Side-chain substitutions in a minibinder against pyridoxamine 5'-phosphate oxidase

The target is pyridoxamine 5'-phosphate oxidase from Actinomycetota.

Target sequence: MGMSMLPYVVPKTSDKTTELEAARRAALTFSWTELRRQVRVVGDAQRLTDEESDHYWATRPRGSQLGAWSSDQSAVVADRATLERTFAEQQERWAGREVERPDHWGGYRVRPDTVEFWQGRPDRLHDRIRYRREQDGWVVERRAP

Starting binder sequence: MPKVYIPPFPDGEEDGNVSVTVRLVLTDDGLEVDSIYVFMPFDDDADTQEAESNGQKVTFTRL

Structure prediction before any mutation:
């Protein structure tokens, strides 16, 4: 039984030689349809080093690691038999060995500078609050009906 | 305003090709934000990548 619900802290790498890909603006949107709730985060995203990504990879359950190899071709699953077959192929491929991280699988660090909360209502205006980062904290930038 | 908490995106799902580590809390006293880490298959040509599990959807968009 895995304990994957705990927060993960990415250790600082001592390898500063990785040429950083240019920081790119990115947005993360978290949606809970049943709760009519959304949170949108905007900030700079930088790709993690291979060492940092490997460190996180090692914490994933083996089944999740095999799943990453099994589903890296498509996000759509046609049927359960196909999914099971692909997974079994990876189990055989990696039998008796540690499952390596796929080259195309890795991490990003996102440093938020805008966070917006939405709480929908069935028969009214939505509650919305937006925060912007400043030098020493977060300030309300906008509040909408 | 009620406390808003974003739980870590569940790990170990069969379709768990994306993982997000996040702690973000809004209280009456303000916003608390930890580092956010997203782990996924890289697709440099895609503007948007998303995952869904247990009623929670996460969308990563390159702006």
């Amino acid at each position: 039984m895995g304990m994957s619900m705990l927060p993960y802290v990415v250790p600082k790498t001592s390898d500063k030689t990785t040429e950083l890909e240019a920081a790119r603006r990115a947005a993360l949107t978290f949606s809970w349809t049943e709760l009519r709730r959304q949170v949108r985060v905007v900030g700079d995203a930088q790709r993690l080093t291979d060492e940092e990504s490997d460190h996180y990879w090692a914490t994933r359950p083996r089944g999740s690691q095999l799943g990453a190899w099994s589903s890296d071709q498509s996000a759509v699953v046609a049927d359960r038999a196909t999914l099971e077959r692909t997974f079994a192929e990876q189990q055989e491929r990696w039998a008796g060995r540690e499952v390596e991280r796929p080259d195309h699988w890795g991490g990003y660090r996102v440093r938020p500078d805008t966070v917006e909360f939405w709480q929908g209502r069935p028969d009214r205006l939505h509650d919305r609050i937006r925060y912007r980062r400043e030098q020493d904290g977060w300030v309300v930038e906008r509040r909408a009906p | 305003m009620p406390k808003v908490y974003i739980p870590p995106f569940p790990d170990g799902e069969e379709d768990g090709n994306v993982s997000v580590t996040v702690r973000l809390v809004l209280t009456d006293d303000g916003l608390e934000v930890d580092s956010i880490y997203v782990f996924m298959p890289f697709d440099d040509d895609a503007d948007t990548q998303e995952a869904e599990s247990n009623g929670q959807k996460v969308t990563f968009t390159r702006l």

All structures and outcomes here are computed from models of the interface rather than measured.

The first trial makes N17E and Q56V in the binder. Asn17, in a loop, only grazes the target, while Gln56, on a strand, lies against target Trp32. Computed binding goes up, and this design becomes the parent sequence, the base for further substitutions. Glu17 makes no lasting contact, and Val56 stays on Trp32. Valine plausibly suits both the strand and the aromatic neighbor, though either substitution could be responsible.

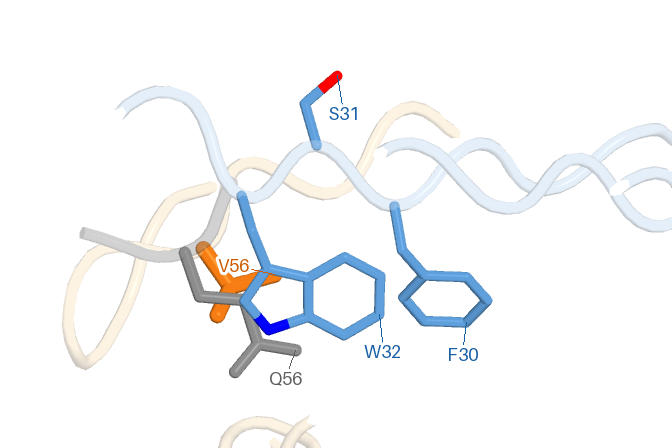
Q56V near target Phe30, Ser31 and Trp32, with the old side chain gray, the new one orange and target residues blue. Throughout, dashed lines are the polar contacts of just the one model drawn; the discussion ignores those that don't recur across predictions.

Trial 2 combines P2L, I6V and P7E. Binder Pro2 rests on target Tyr131 and Val140, Ile6 brushes target Phe117, and Pro7 meets target Trp32 and Arg37. The variant scores below the parent sequence. None of the new residues holds a contact, and the binder shifts, suggesting that the prolines supply useful packing or rigidity.

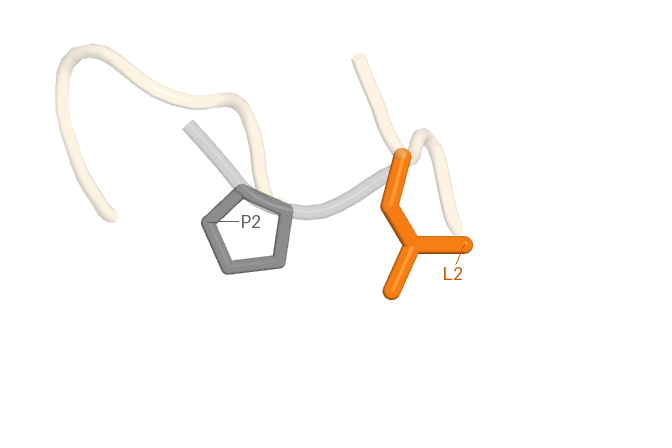
P2L, with the old binder overlaid on the new pose and no target residue close enough to draw.

Trial 3 makes the loop substitutions F9Y and S19L. Phe9 touches target Phe30, and Ser19 hydrogen-bonds to target Tyr56. Predicted binding is weaker. In a shifted pose, Tyr9 hydrogen-bonds to target Arg60, while Leu19 lies against Tyr56 and Arg60. These contacts may not repay the lost aromatic packing and serine hydrogen bond.

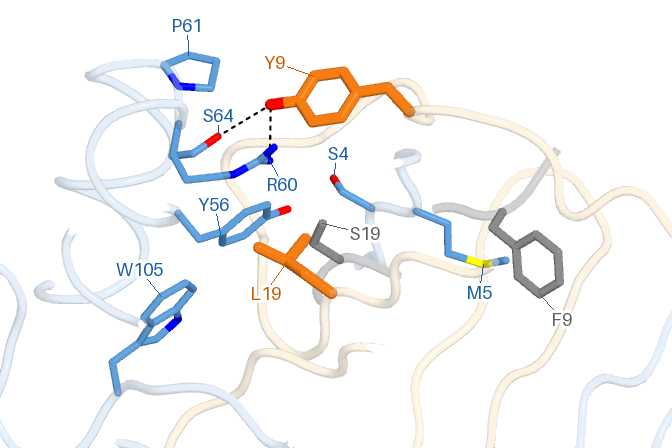
F9Y and S19L near target Tyr56, Arg60 and Trp105, with the old binder overlaid on the new pose.

Next come G55A, V56I and T59S. Binder Gly55 skims the surface, Val56 sits on target Trp32, and Thr59 pairs its strand backbone with target Thr29. Computed binding drops sharply. Ala55 remains marginal, Ile56 moves to target Phe30, and Ser59 loses the backbone hydrogen bond. Serine favors strands less than threonine does, so loosened pairing is one possible cause.

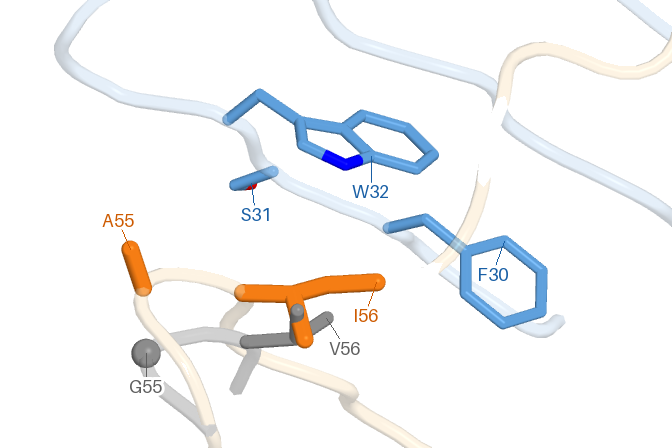
V56I and G55A beside target Phe30, Ser31 and Trp32.

Trial 5 introduces V22S, T59V and R62W. Loop residue Val22 has no stable partner, Thr59 pairs with target Thr29, and Arg62, on the same strand, hydrogen-bonds to target Tyr108. The design outperforms the parent sequence in silico and replaces it. Ser22 stays free, and Val59, branched like threonine, keeps the pairing. Trp62 spreads across target Arg24, Ala26, Ala45, Gln46 and Tyr108. Its broad ring is a likely contributor, although it is not tested alone.

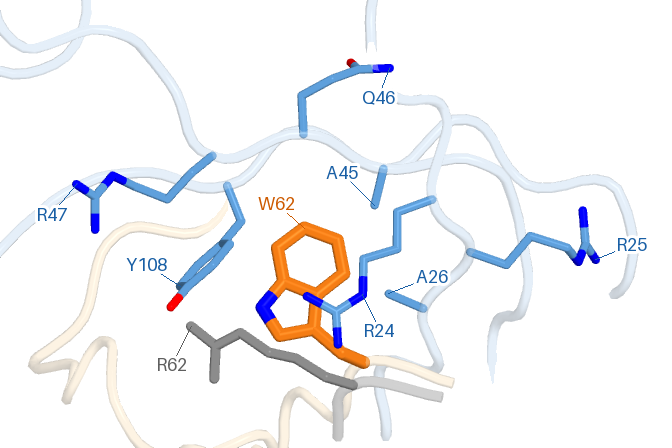
R62W among target Arg24, Ala26, Ala45, Gln46 and Tyr108.

Trial 6 pairs D15E with V38A. Loop residue Asp15 hydrogen-bonds to target Ser64, while strand residue Val38 touches target Leu28 and pairs with target Tyr108. Predicted binding is essentially unchanged, and the parent sequence stays. Glu15 loses its partner, and Ala38 keeps only the backbone bond, which may matter more here than the side chain.

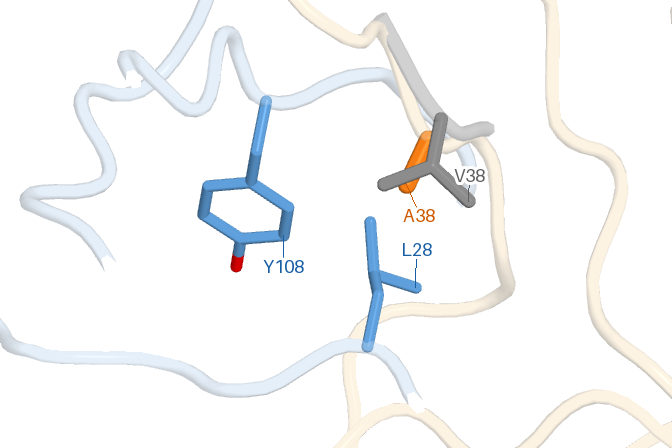
V38A beside target Leu28 and Tyr108.

Y37E, P41V and F42N follow, on and just past that strand. Tyr37 contacts target Leu48 and Arg109, Pro41 contacts target Trp105, and Phe42 nestles among target Arg47, His104, Trp105, Gly106 and Tyr108. This variant underperforms in silico. Glu37 forms a salt bridge with Arg109 and Val41 adds target Ala68, but Asn42 retains only a backbone bond to His104. Losing aromatic surface probably outweighs the gains.

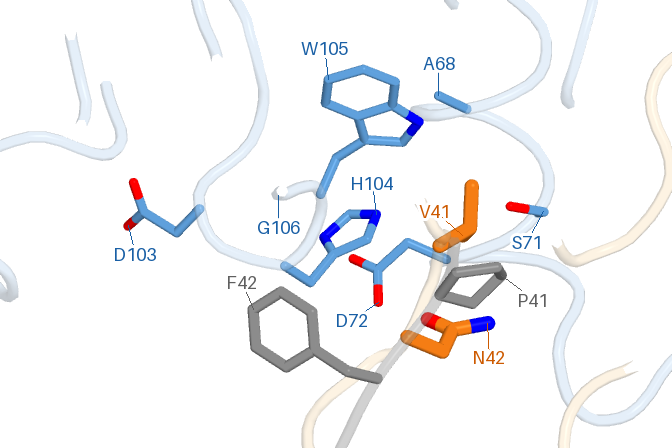
F42N and P41V near target Ala68, His104, Trp105 and Gly106.

Trial 8 tests P8Y, F39I and W62L. Loop residue Pro8 meets target Phe30 and Trp32, strand residue Phe39 meets target Leu48, Tyr56, Trp105 and Gly107, and Trp62 covers the patch around target Ala26. Computed binding goes down. Tyr8 disengages, Ile39 keeps only Tyr56 and Trp105, and Leu62 reaches only target Arg24 and Tyr108. The smaller side chains appear to fill these sites less well than the rings.

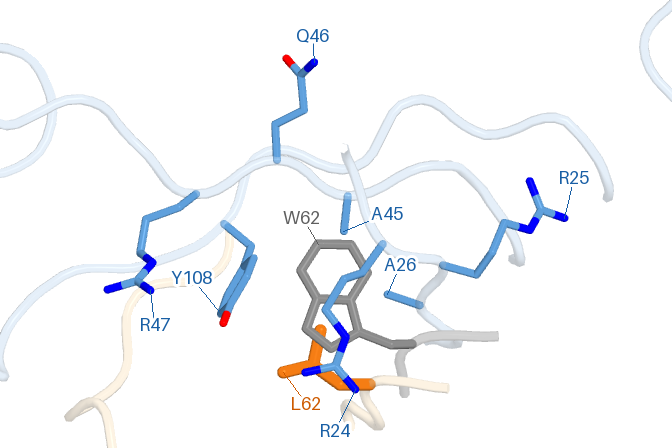
W62L among target Arg24, Ala26, Ala45 and Tyr108.

In trial 9, F39I comes with the loop substitutions S35P and D44P. Phe39 occupies its site by target Trp105, Ser35 touches target Arg109, and Asp44 forms a salt bridge with target Arg47. The result scores below the parent sequence. This time Ile39 keeps the ring's partners and Pro35 still meets Arg109, but Pro44 loses the bridge. That loss, proline's backbone restrictions or a poorer isoleucine fit could each contribute.

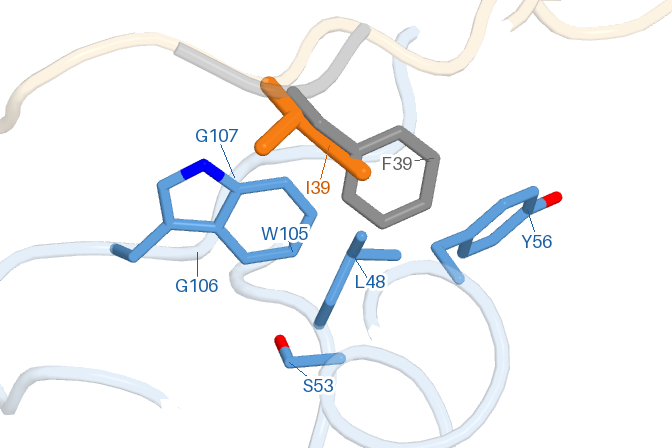
F39I among target Leu48, Tyr56, Trp105 and Gly107.

Trial 10 makes F42T and L63F. Phe42 lies by target His104 and Trp105, and the binder's terminal Leu63 runs along target Arg25, Ala26 and Ala27. Predicted binding weakens. Thr42 keeps most neighbors and adds a hydrogen bond to the His104 backbone, while Phe63 trades Ala26 for target Val42. As with asparagine, a small polar residue may be a poor replacement for the ring at position 42.

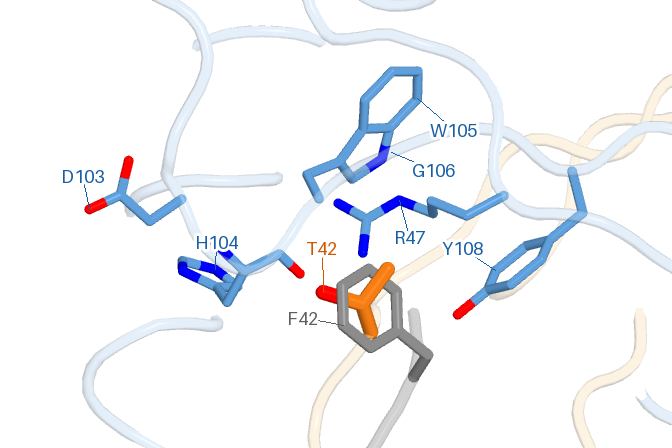
F42T beside target Arg47, His104, Trp105 and Tyr108.

Trial 11 brings E13G and V33E, both in loops. Glu13 has no regular contact, and Val33 rests on target Pro112 and Trp138. Predicted binding is stronger, and both substitutions enter the parent sequence. Gly13 stays free and Glu33 merely grazes target Arg133, so local contacts do not explain the gain. Elsewhere, binder Met1, Val4 and Ile6 pick up packing as Tyr5 loses it, but similar rearrangements also accompany lower-scoring variants.

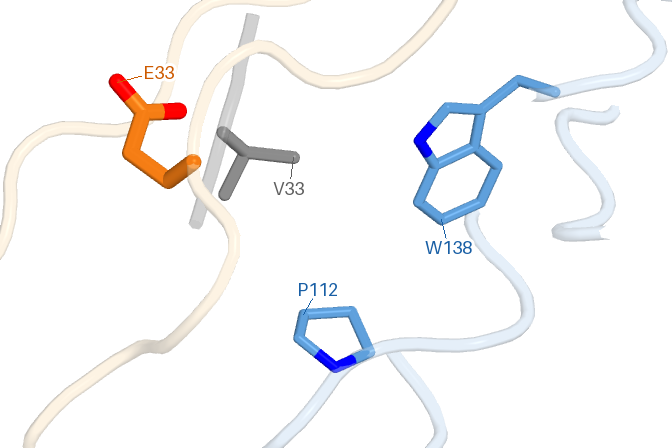
V33E near target Pro112 and Trp138.

Trial 12 combines Y37K, P41N and L63K. Tyr37 lies on target Leu48 and Arg109, Pro41 on target Trp105, and Leu63 on target Arg25 through Ala27. Computed binding holds about level, and nothing is carried forward. Lys37 keeps Leu48, Asn41 makes only glancing contact, and Lys63 preserves leucine's contacts. The lysines approach the like charges of target Arg109 and Arg40, but their long carbon chains may provide enough packing to compensate. This tolerance points toward F42N as the main cost in trial 7.

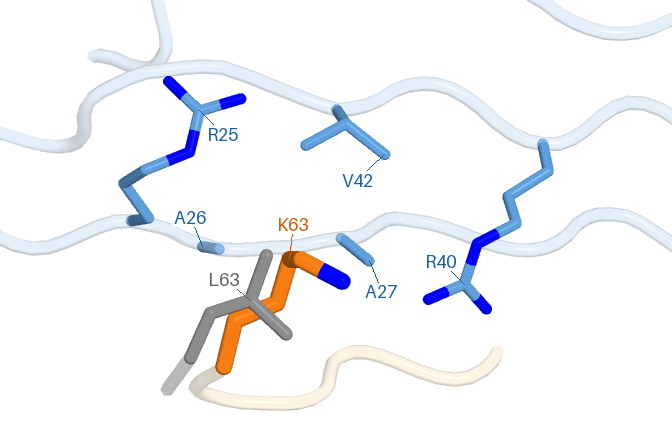
L63K near target Arg25, Ala26, Ala27, Arg40 and Val42.

The next trial makes F9H and D34V in binder loops. Phe9 now lacks a steady partner, and Asp34 only brushes the target around Pro112 and Arg133. The variant scores far below the parent sequence. Neither new residue makes firm contact, the pose shifts, and binder Asp15 loses a salt bridge to target Arg60. The damage may be indirect, through altered loop shape.

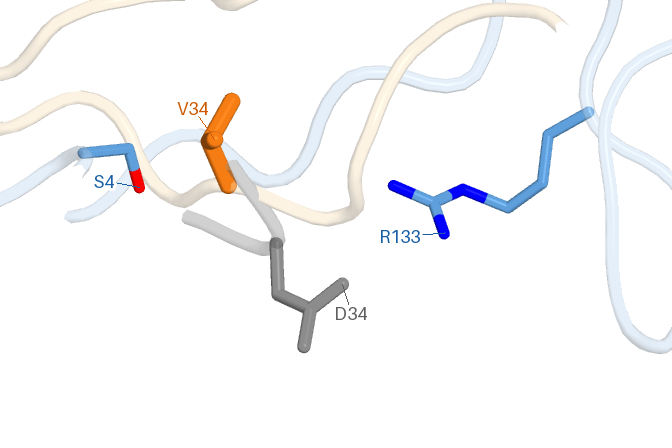
D34V near target Ser4 and Arg133.

Trial 14 introduces V4T, D15E and L24P. Strand residues Val4 and Leu24 touch target Phe117 and Phe30, respectively, and Asp15 engages target Arg60 and Ser64. Predicted binding is much weaker. Thr4 and Pro24 lose their contacts, and Glu15 scarcely reaches Ser64. Since D15E is tolerated in trial 6, albeit in an earlier parent sequence, suspicion falls more on lost hydrophobic packing and on proline disrupting a strand.

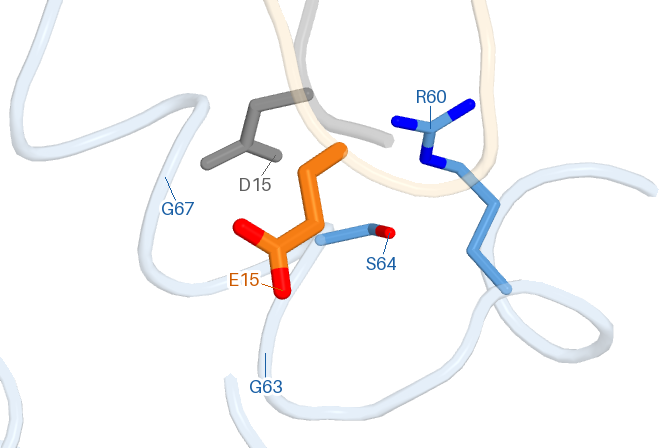
D15E beside target Arg60 and Ser64.

Trial 15 pairs L31V with L63F. Loop residue Leu31 contacts target Pro112 and Trp138, and Leu63 lines target Arg25 through Ala27. The design underperforms in silico. Val31 keeps Trp138 but exchanges Pro112 for target Val115 and Tyr131, and Phe63 again leaves Ala26. Both trials containing L63F lose ground, hinting that a flexible leucine or lysine fits better than a ring, though neither isolates it.

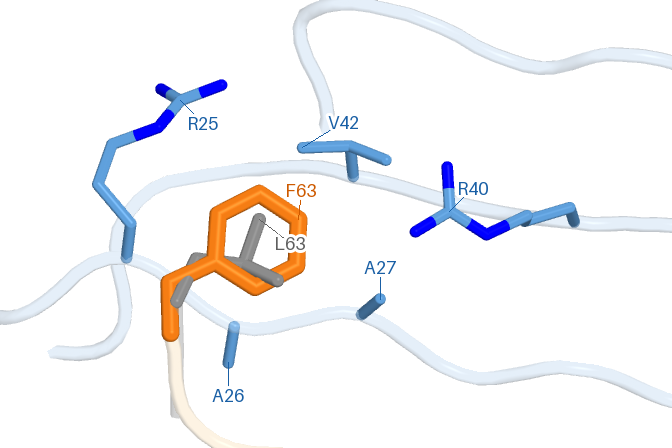
L63F beside target Arg25, Ala26, Ala27 and Val42.

Trial 16 makes D15N and M40P. Asp15 bridges to target Arg60, and strand residue Met40 pairs its backbone with target Gly106 while touching target Tyr108. Computed binding falls. Asn15 disengages, and Pro40 keeps Tyr108 but loses the backbone bond. Either loss could explain the result, as asparagine lacks the charge and proline lacks an amide hydrogen.

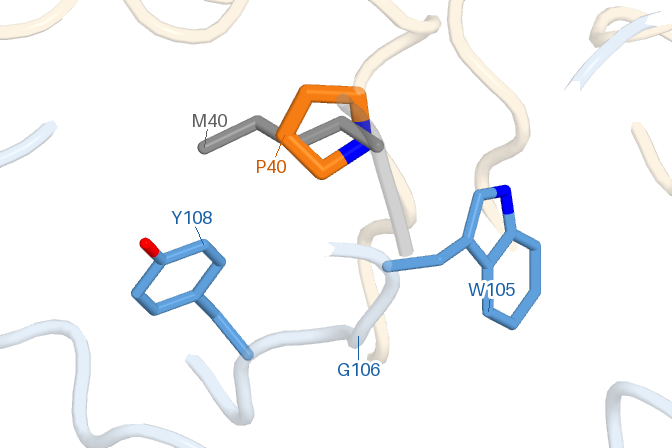
M40P near target Trp105, Gly106 and Tyr108.

The best design overall comes from trial 11 and carries E13G, N17E, V22S, V33E, Q56V, T59V and R62W. Its predicted binding is far stronger than that of the start, and its interface is modelled with confidence.

Final binder sequence: MPKVYIPPFPDGGEDGEVSVTSRLVLTDDGLEEDSIYVFMPFDDDADTQEAESNGVKVVFTWL

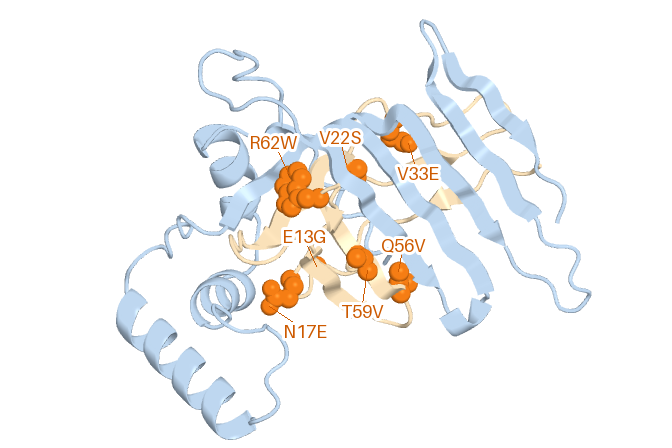
The final complex, with the target pale blue, the binder pale orange and side chains that differ from the start as orange spheres.

The predictions favor a binder that pairs backbones with two stretches of the target. Binder positions 36, 38, 40 and 42 hydrogen-bond to target Val110, Tyr108, Gly106 and His104, while positions 57, 59, 61 and 63 bond to target Ser31, Thr29, Ala27 and Arg25. On this framework they favor aromatic rings at binder positions 39 and 42, around target Trp105, and tryptophan at 62, by target Ala26 and Tyr108. Valine suits binder positions 56 and 59. Hydrophobic residues at 4, 6, 24 and 31 cover target Phe117, Trp32, Phe30 and Trp138, and aspartate at 15 complements target Arg60.

Binder positions 37, 38 and 41 appear to allow some variety. The predictions disfavor small polar residues at 42, serine at 59, phenylalanine at 63 and new prolines within strands, and even loop residues with little contact can be costly to change. Because every trial combines substitutions, these preferences for individual positions remain inferences.